# Side-chain changes in a minibinder against a nuclear transport factor 2 family protein

The surface covered by this 83-residue minibinder combined two helical stretches of the target with neighbouring loops, presenting tyrosines and aliphatic side chains alongside two lysines, an arginine and an asparagine. The target was a bacterial nuclear transport factor 2 family protein. All structures and binding outcomes here came from computed models, and none was measured.

Target sequence: MASAVDLWHQCVENASLNPEMMTEDVVFHSPYVYTPIKGKINVSRYLEAAGMVFLNSNFRYIEEIIGDKQACLVFEVTINDLYVNGVDYLIWNDQQKLTEIRVFIRPFEALNEIKKFMVKYL

Starting binder: GRKRRARERANRLLARYRQSPDPDEKVDIRFDLFLIFLQLDGTGAQYRRFGSLLRELGAAGNDPGRVDAAARALEEWFAEALA

Computed backbone of the complex, before any changes:
């Protein structure tokens, strides 16, 4: 059974989301709003828009902390000449399917710039 | 309920959009409308129509007639989706 982290890396490398790597009731916590996005379909829609912005440039993971059922994948990317540093926090179940995804991003000006590009792919 | 609050928030955002001269605020509003949409269980056809309407709202710029038409279409979309 392929690990959730390995499957996530494949999606990032191929810039292609596989919704079957997530549970039907997966929860995504956006860095922009308190209220999470729930459900495989709507989480997929958000992540596809985000991928169009993040994965068309020099995106890379620079540090990874992997536990039994969770991981923090620290990334860097440059978007429109702005430095972006963030964490993809992944949680999965015994079947290696993602149940929760949280994204943290710094600095603040990067968040505003990312938003400008994401609205183009909505 | 939850759907009523989402509809009311979408309508408030669109009302502000009509009045805002600030392109950054307009980006924020379009993004917030998308996040409201993502809390709905819409069909593929509803999703594509929402995306088209949101793009037209952005393309309208500061043209008051185009902004008003796009905002009305989105208000109707949310009313149907959250009925």
């Amino acid at each position: 059974m392929a690990s959730a982290v390995d499957l996530w890396h494949q999606c990032v490398e191929n810039a292609s989301l596989n919704p079957e790597m997530m549970t039907e009731d997966v929860v995504f916590h956006s860095p922009y709003v308190y209220t999470p996005i729930k459900g495989k379909i709507n989480v997929s829609r958000y992540l596809e828009a985000a991928g169009m912005v993040f994965l068309n440039s020099n995106f890379r993971y620079i540090e990874e902390i992997i536990g039994d059922k969770q991981a923090c994948l620290v990334f860097e990317v440059t978007i429109n000449d702005l430095y972006v540093n963030g964490v993809d926090y992944l949680i999965w179940n015994d079947q290696q399917k993602l149940t929760e995804i949280r994204v943290f991003i710094r600095p603040f000006e990067a968040l505003n710039e990312i938003k400008k590009f994401m609205v183009k792919y909505l | 309920g939850r759907k009523r609050r989402a509809r009311e928030r979408a309508n408030r955002l669109l009302a502000r959009y009509r009045q805002s001269p600030d392109p950054d605020e307009k980006v924020d509003i379009r993004f917030d409308l998308f996040l409201i949409f993502l809390q709905l269980d819409g069909t593929g056809a509803q999703y594509r129509r929402f995306g088209s309407l949101l793009r037209e709202l952005g393309a309208a710029g500061n043209d008051p007639g185009r902004v008003d038409a796009a905002a009305r279409a989105l208000e109707e979309w949310f009313a149907e989706a959250l009925a």

The starting binder made most of its contacts through helix 2, helped by the following loop and helix 3. Each design was built on the incumbent, meaning the best design up to that point, and compared with it.

## Design 1: R55->V

R55, on binder helix 3, hydrogen-bonded to the backbone of target L122. With valine there, predicted affinity was far lower, and arginine stayed. The model could not place this binder reliably. Valine's side chain is short and cannot donate a hydrogen bond, so the change probably removed an anchor at the target's C-terminus.

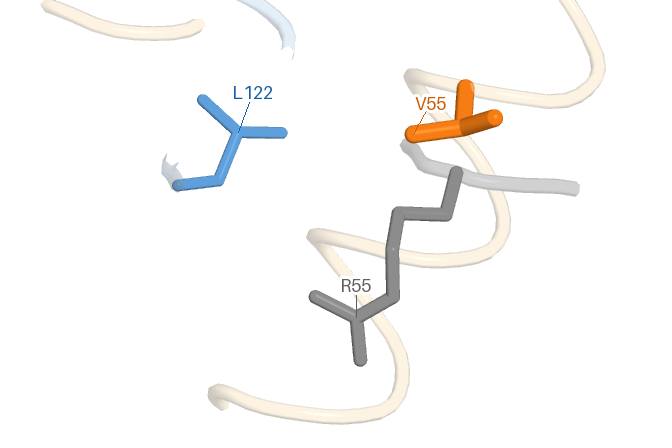
R55->V beside target L122, with the old side chain in gray, the new one in orange and target residues in blue. In every panel, a dashed line is a polar contact in that particular model; the text counts only contacts that most of the models share.

## Design 2: L40->F

L40, in the binder's loop after helix 2, made a backbone hydrogen bond to target N42. The phenylalanine design came out far ahead in the prediction and became the incumbent. That bond persisted, and the backbone of binder G42 gained one to target R45. The ring may have helped indirectly, by settling the loop against the target.

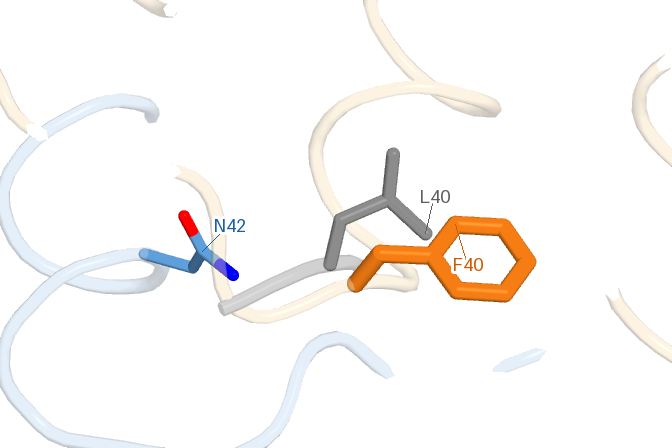
L40->F with target N42.

## Design 3: Q39->N

In the new incumbent, Q39 at the end of binder helix 2 hydrogen-bonded to the backbone of target P36. Shortening it to asparagine was computed to be unfavorable, so glutamine remained. The new side chain only grazed target T35 and P36. Lost reach may have mattered, as may asparagine's poor fit within helices.

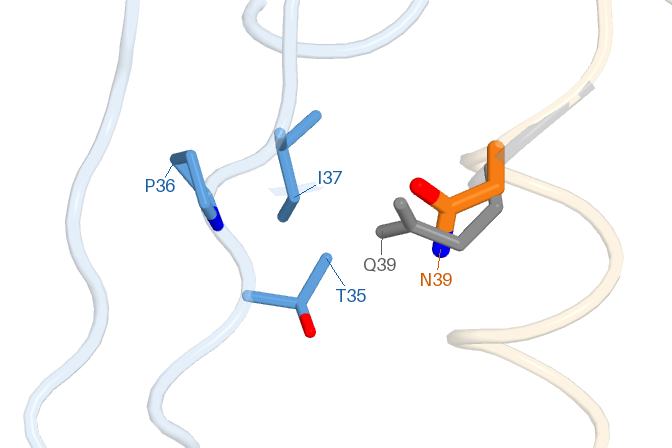
Q39->N with target T35, P36 and I37.

## Design 4: F37->N

F37, on binder helix 2, lay against target R45. Asparagine made the design far less likely to bind, by the model, and was dropped. No dependable bound arrangement emerged. Putting a polar amide in place of a hydrophobic group may have unsettled this end of the helix.

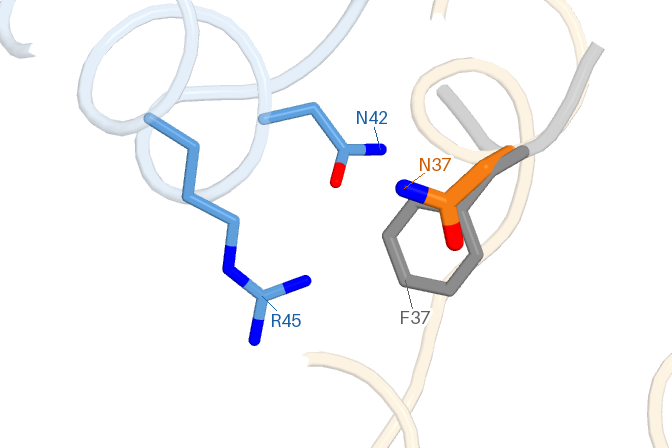
F37->N near target N42 and R45.

## Design 5: D28->G

D28, on binder helix 2, formed a salt bridge with target K115. Glycine was predicted to destabilize the complex greatly, and the incumbent stood. It made no lasting target contact, and binder R55 lost its packing against target L122. The likely costs were the missing charge pair and a more flexible helix.

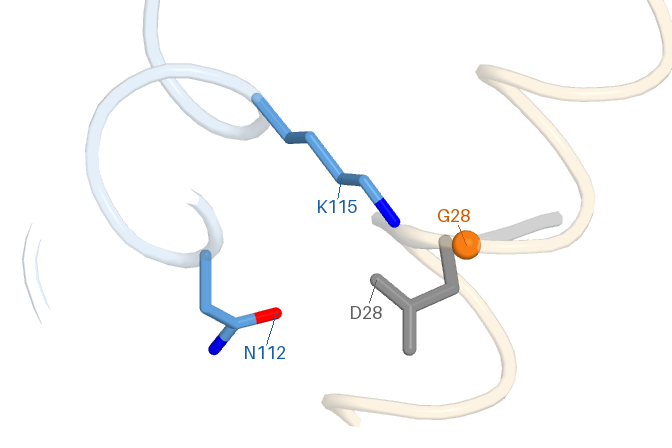
D28->G with target N112 and K115.

## Design 6: L38->Q

L38, on binder helix 2, nestled among target I37, N42, R45 and Y46, with its backbone hydrogen-bonded to N42. The glutamine design fell far behind in the prediction and was discarded. Its placement on the target was uncertain. Burying an amide there would probably mean shedding water without finding enough replacement partners.

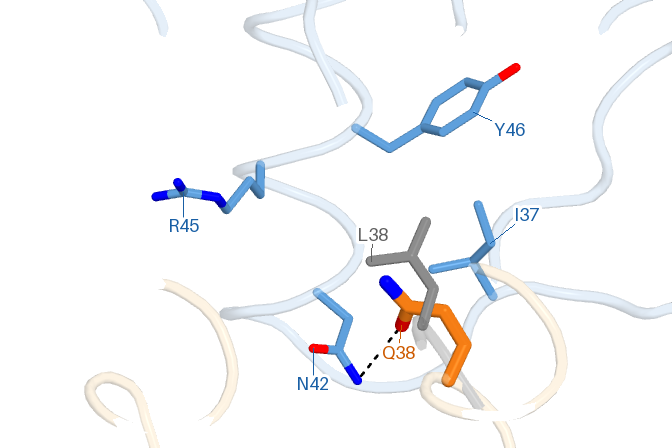
L38->Q among target I37, N42, R45 and Y46.

## Design 7: F37->S

Binder F37, whose ring rested on target R45, was changed to serine. Predicted affinity was much lower, so the incumbent held. Serine hydrogen-bonded to target R45, and binder Y47 to target N42. However, binder G42 and T43 lost their backbone bonds to R45, and binder R30 left target V119. The new polar contacts apparently could not make up for the disturbed loop.

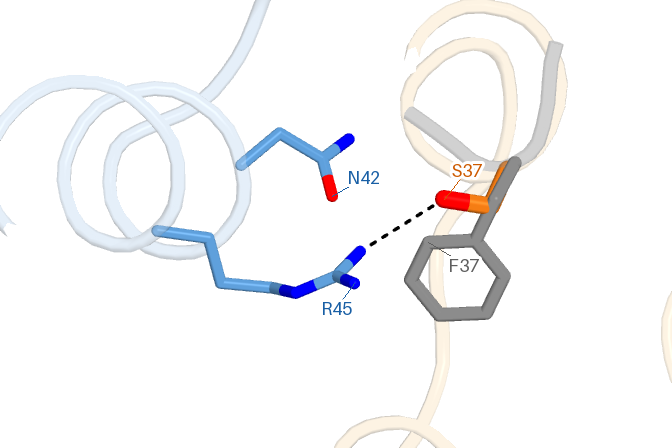
F37->S near target N42 and R45.

## Design 8: Y47->D

Y47, on binder helix 3, leaned against target R45. Aspartate was computed to be strongly unfavorable and was not kept. Despite its opposite charge, it hardly reached the arginine. Binder Q39 gained contact with target T35, but binder R30, F34 and G42 lost their respective contacts with target V119, Y46 and R45. The tyrosine's broad ring seemingly supported the arginine better than a short acid could.

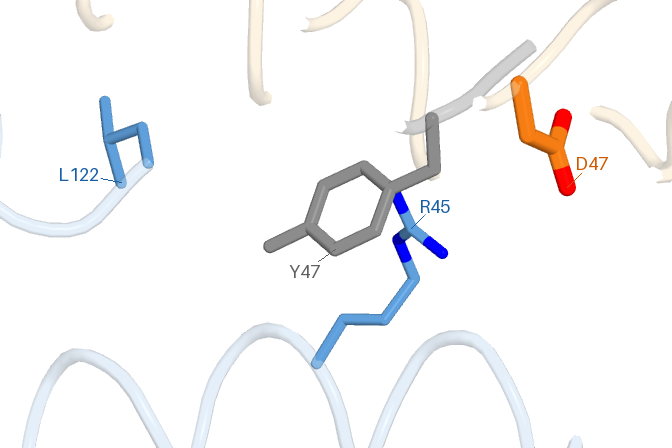
Y47->D with target R45 and L122.

## Design 9: F34->I

F34, midway along binder helix 2, touched target Y46 and L122. By the model, the isoleucine design was far less likely to bind, and phenylalanine stayed. There was no trustworthy complex to inspect. Hydrophobicity alone seemed insufficient, perhaps because spanning those two target residues took a ring.

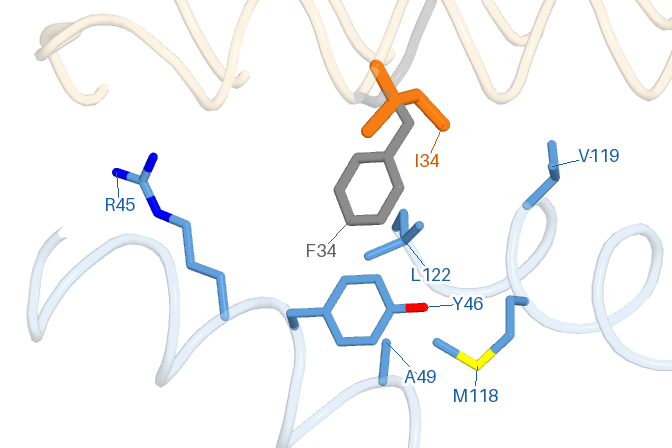
F34->I with target R45, Y46, A49, M118, V119 and L122.

## Design 10: Q39->M

Methionine replaced binder Q39, the hydrogen-bond partner of the target's P36 backbone. This design came out far behind in the prediction and was set aside. Methionine found no consistent target contact, and binder R55 stopped packing against target L122. A long nonpolar chain probably suited this site poorly.

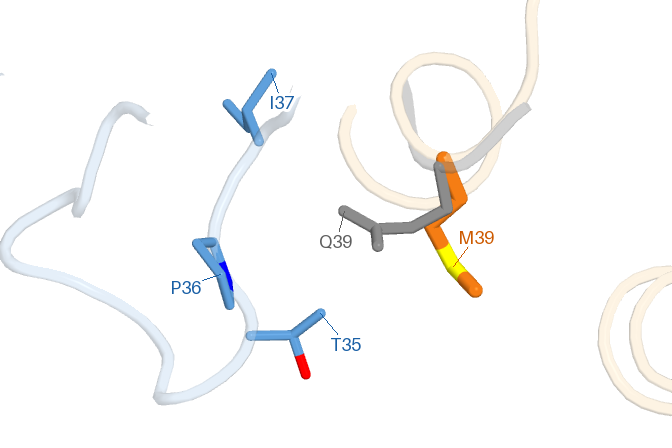
Q39->M with target T35, P36 and I37.

## Design 11: L35->K

L35, on binder helix 2, sat against target V33 and Y46. Lysine was predicted to destabilize the complex severely, leaving the incumbent in place. The model settled on no convincing binding mode, plausibly because a charged amine now faced a largely nonpolar patch.

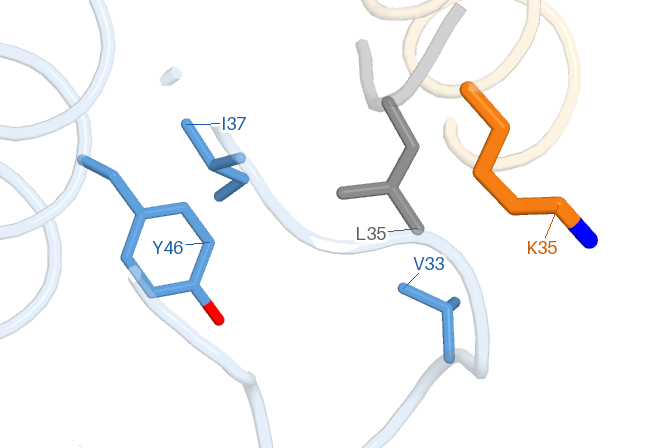
L35->K with target V33, I37 and Y46.

## Design 12: L35->V and Y47->D

Valine replaced binder L35, which touched target V33 and Y46, while aspartate replaced binder Y47, which touched target R45. Predicted affinity was far lower, and neither change was carried forward. The bound geometry was too uncertain to read. Since Y47->D had been very costly alone, valine's own effect could not be separated.

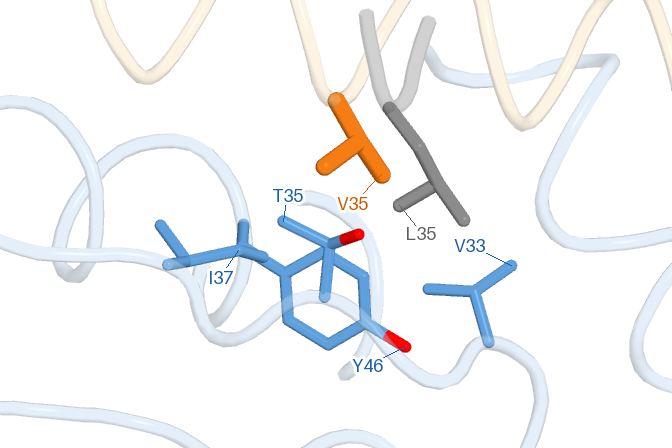
L35->V with target V33, T35, I37 and Y46.

## Design 13: F37->V

Valine took the place of binder F37 and its ring against target R45. The change was computed to be favorable, giving a new incumbent. Valine merely brushed target N42, so direct contacts did not explain the gain. Taken with the asparagine and serine results, this suggested that the position preferred a nonpolar side chain but did not need a ring.

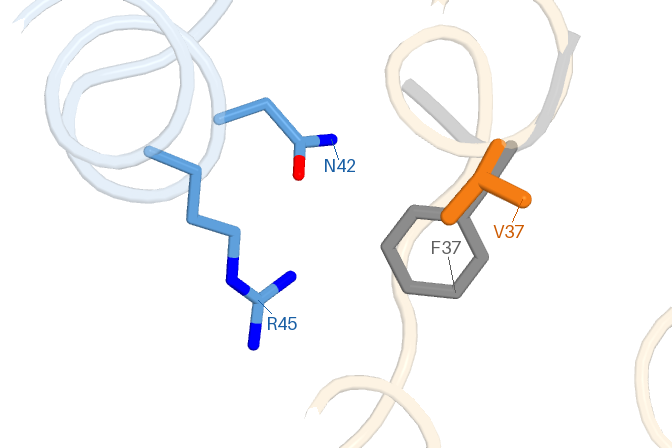
F37->V near target N42 and R45.

## Design 14: G51->L

G51, on binder helix 3, made only glancing contact with target L122. Leucine left predicted affinity about the same, and the incumbent was retained. The new side chain packed against L122, and binder V27 gained contact with target V119. The contacts did not reveal why this extra packing brought no clear benefit.

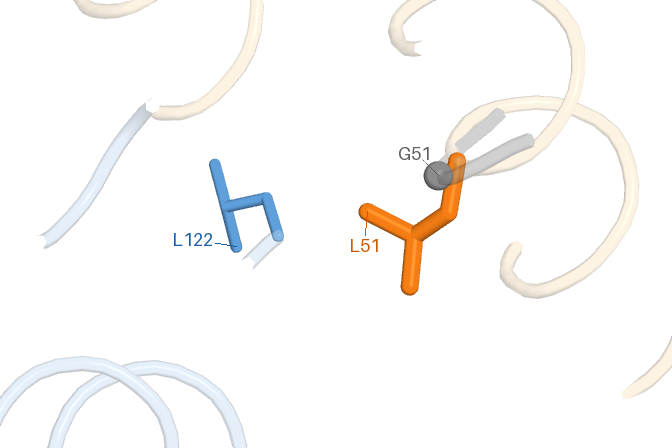
G51->L beside target L122.

## Design 15: Q39->S

Binder Q39, still hydrogen-bonded to the backbone of target P36, was changed to serine. The design came out roughly level in the prediction and was not adopted. Serine skimmed target N42, and binder D24 lost its salt bridge to target K116. The P36 bond thus looked dispensable in this incumbent, so its loss alone was a doubtful explanation for the asparagine and methionine results.

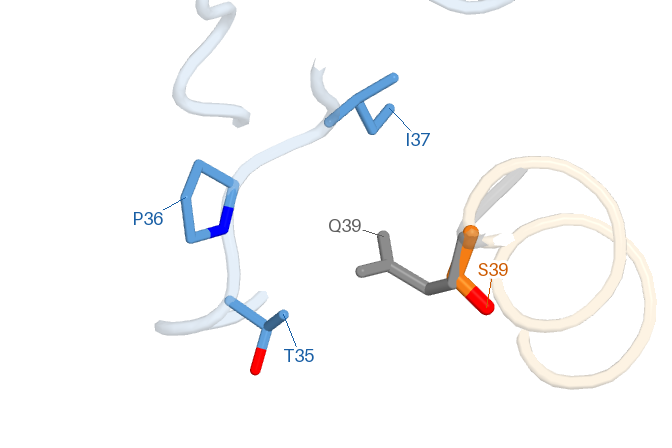
Q39->S with target T35, P36 and I37.

## Design 16: G42->T and G51->L

Threonine replaced binder G42, whose backbone bonded to target R45 from the loop, and leucine replaced binder G51, which scarcely met target L122. Together they were predicted to stabilize the complex, and both were kept. T42 preserved the backbone bond and added another hydrogen bond to R45. Binder L51 packed against target L122, and binder V27 against target V119. Because leucine alone had been neutral, threonine probably contributed, either independently or in concert with it.

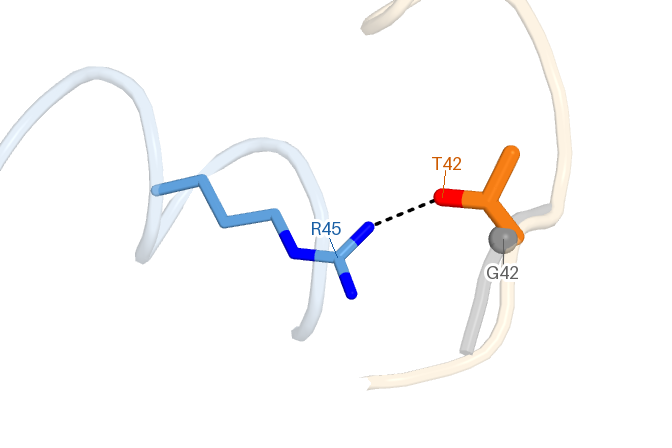
G42->T beside target R45.

## The final design and what the target wanted

Design 16 was the best overall. It carried F37->V, L40->F, G42->T and G51->L, and its confidently modelled complex came out far ahead of the start in the prediction.

Final binder: GRKRRARERANRLLARYRQSPDPDEKVDIRFDLFLIVLQFDTTGAQYRRFLSLLRELGAAGNDPGRVDAAARALEEWFAEALA

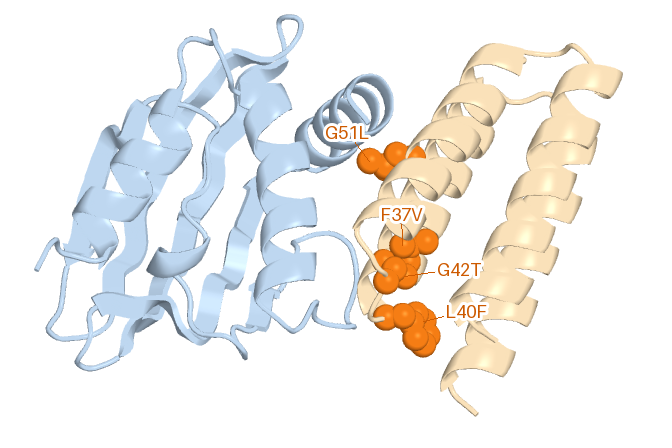
The whole final complex, with the target in pale blue, the binder in pale orange and side chains that differ from the start as orange spheres.

The predictions favored a hydrophobic face on binder helix 2, with aromatic F34 against target Y46, A49 and L122, and leucines at 35 and 38 around target Y46. Binder F31 covered target Y32, K115, M118 and V119, though it was never varied. Next to this face, they favored an acid at binder position 28 for target K115, while the pairing of binder D24 with target K116 seemed less critical.

Around target N42 and R45, the preferred binder offered backbone hydrogen bonds from a loop containing F40 and T42, with the ring of Y47 alongside and a small hydrophobic valine at 37. At target L122, the model favored keeping binder R55 and accepted leucine at 51. Binder position 39 did about equally well with glutamine or serine.

In the binder, the predictions argued against lysine at 35, polar side chains at 37 or 38, and asparagine or methionine at 39. They also disfavored glycine at 28 and the shorter replacements tried for F34, Y47 and R55.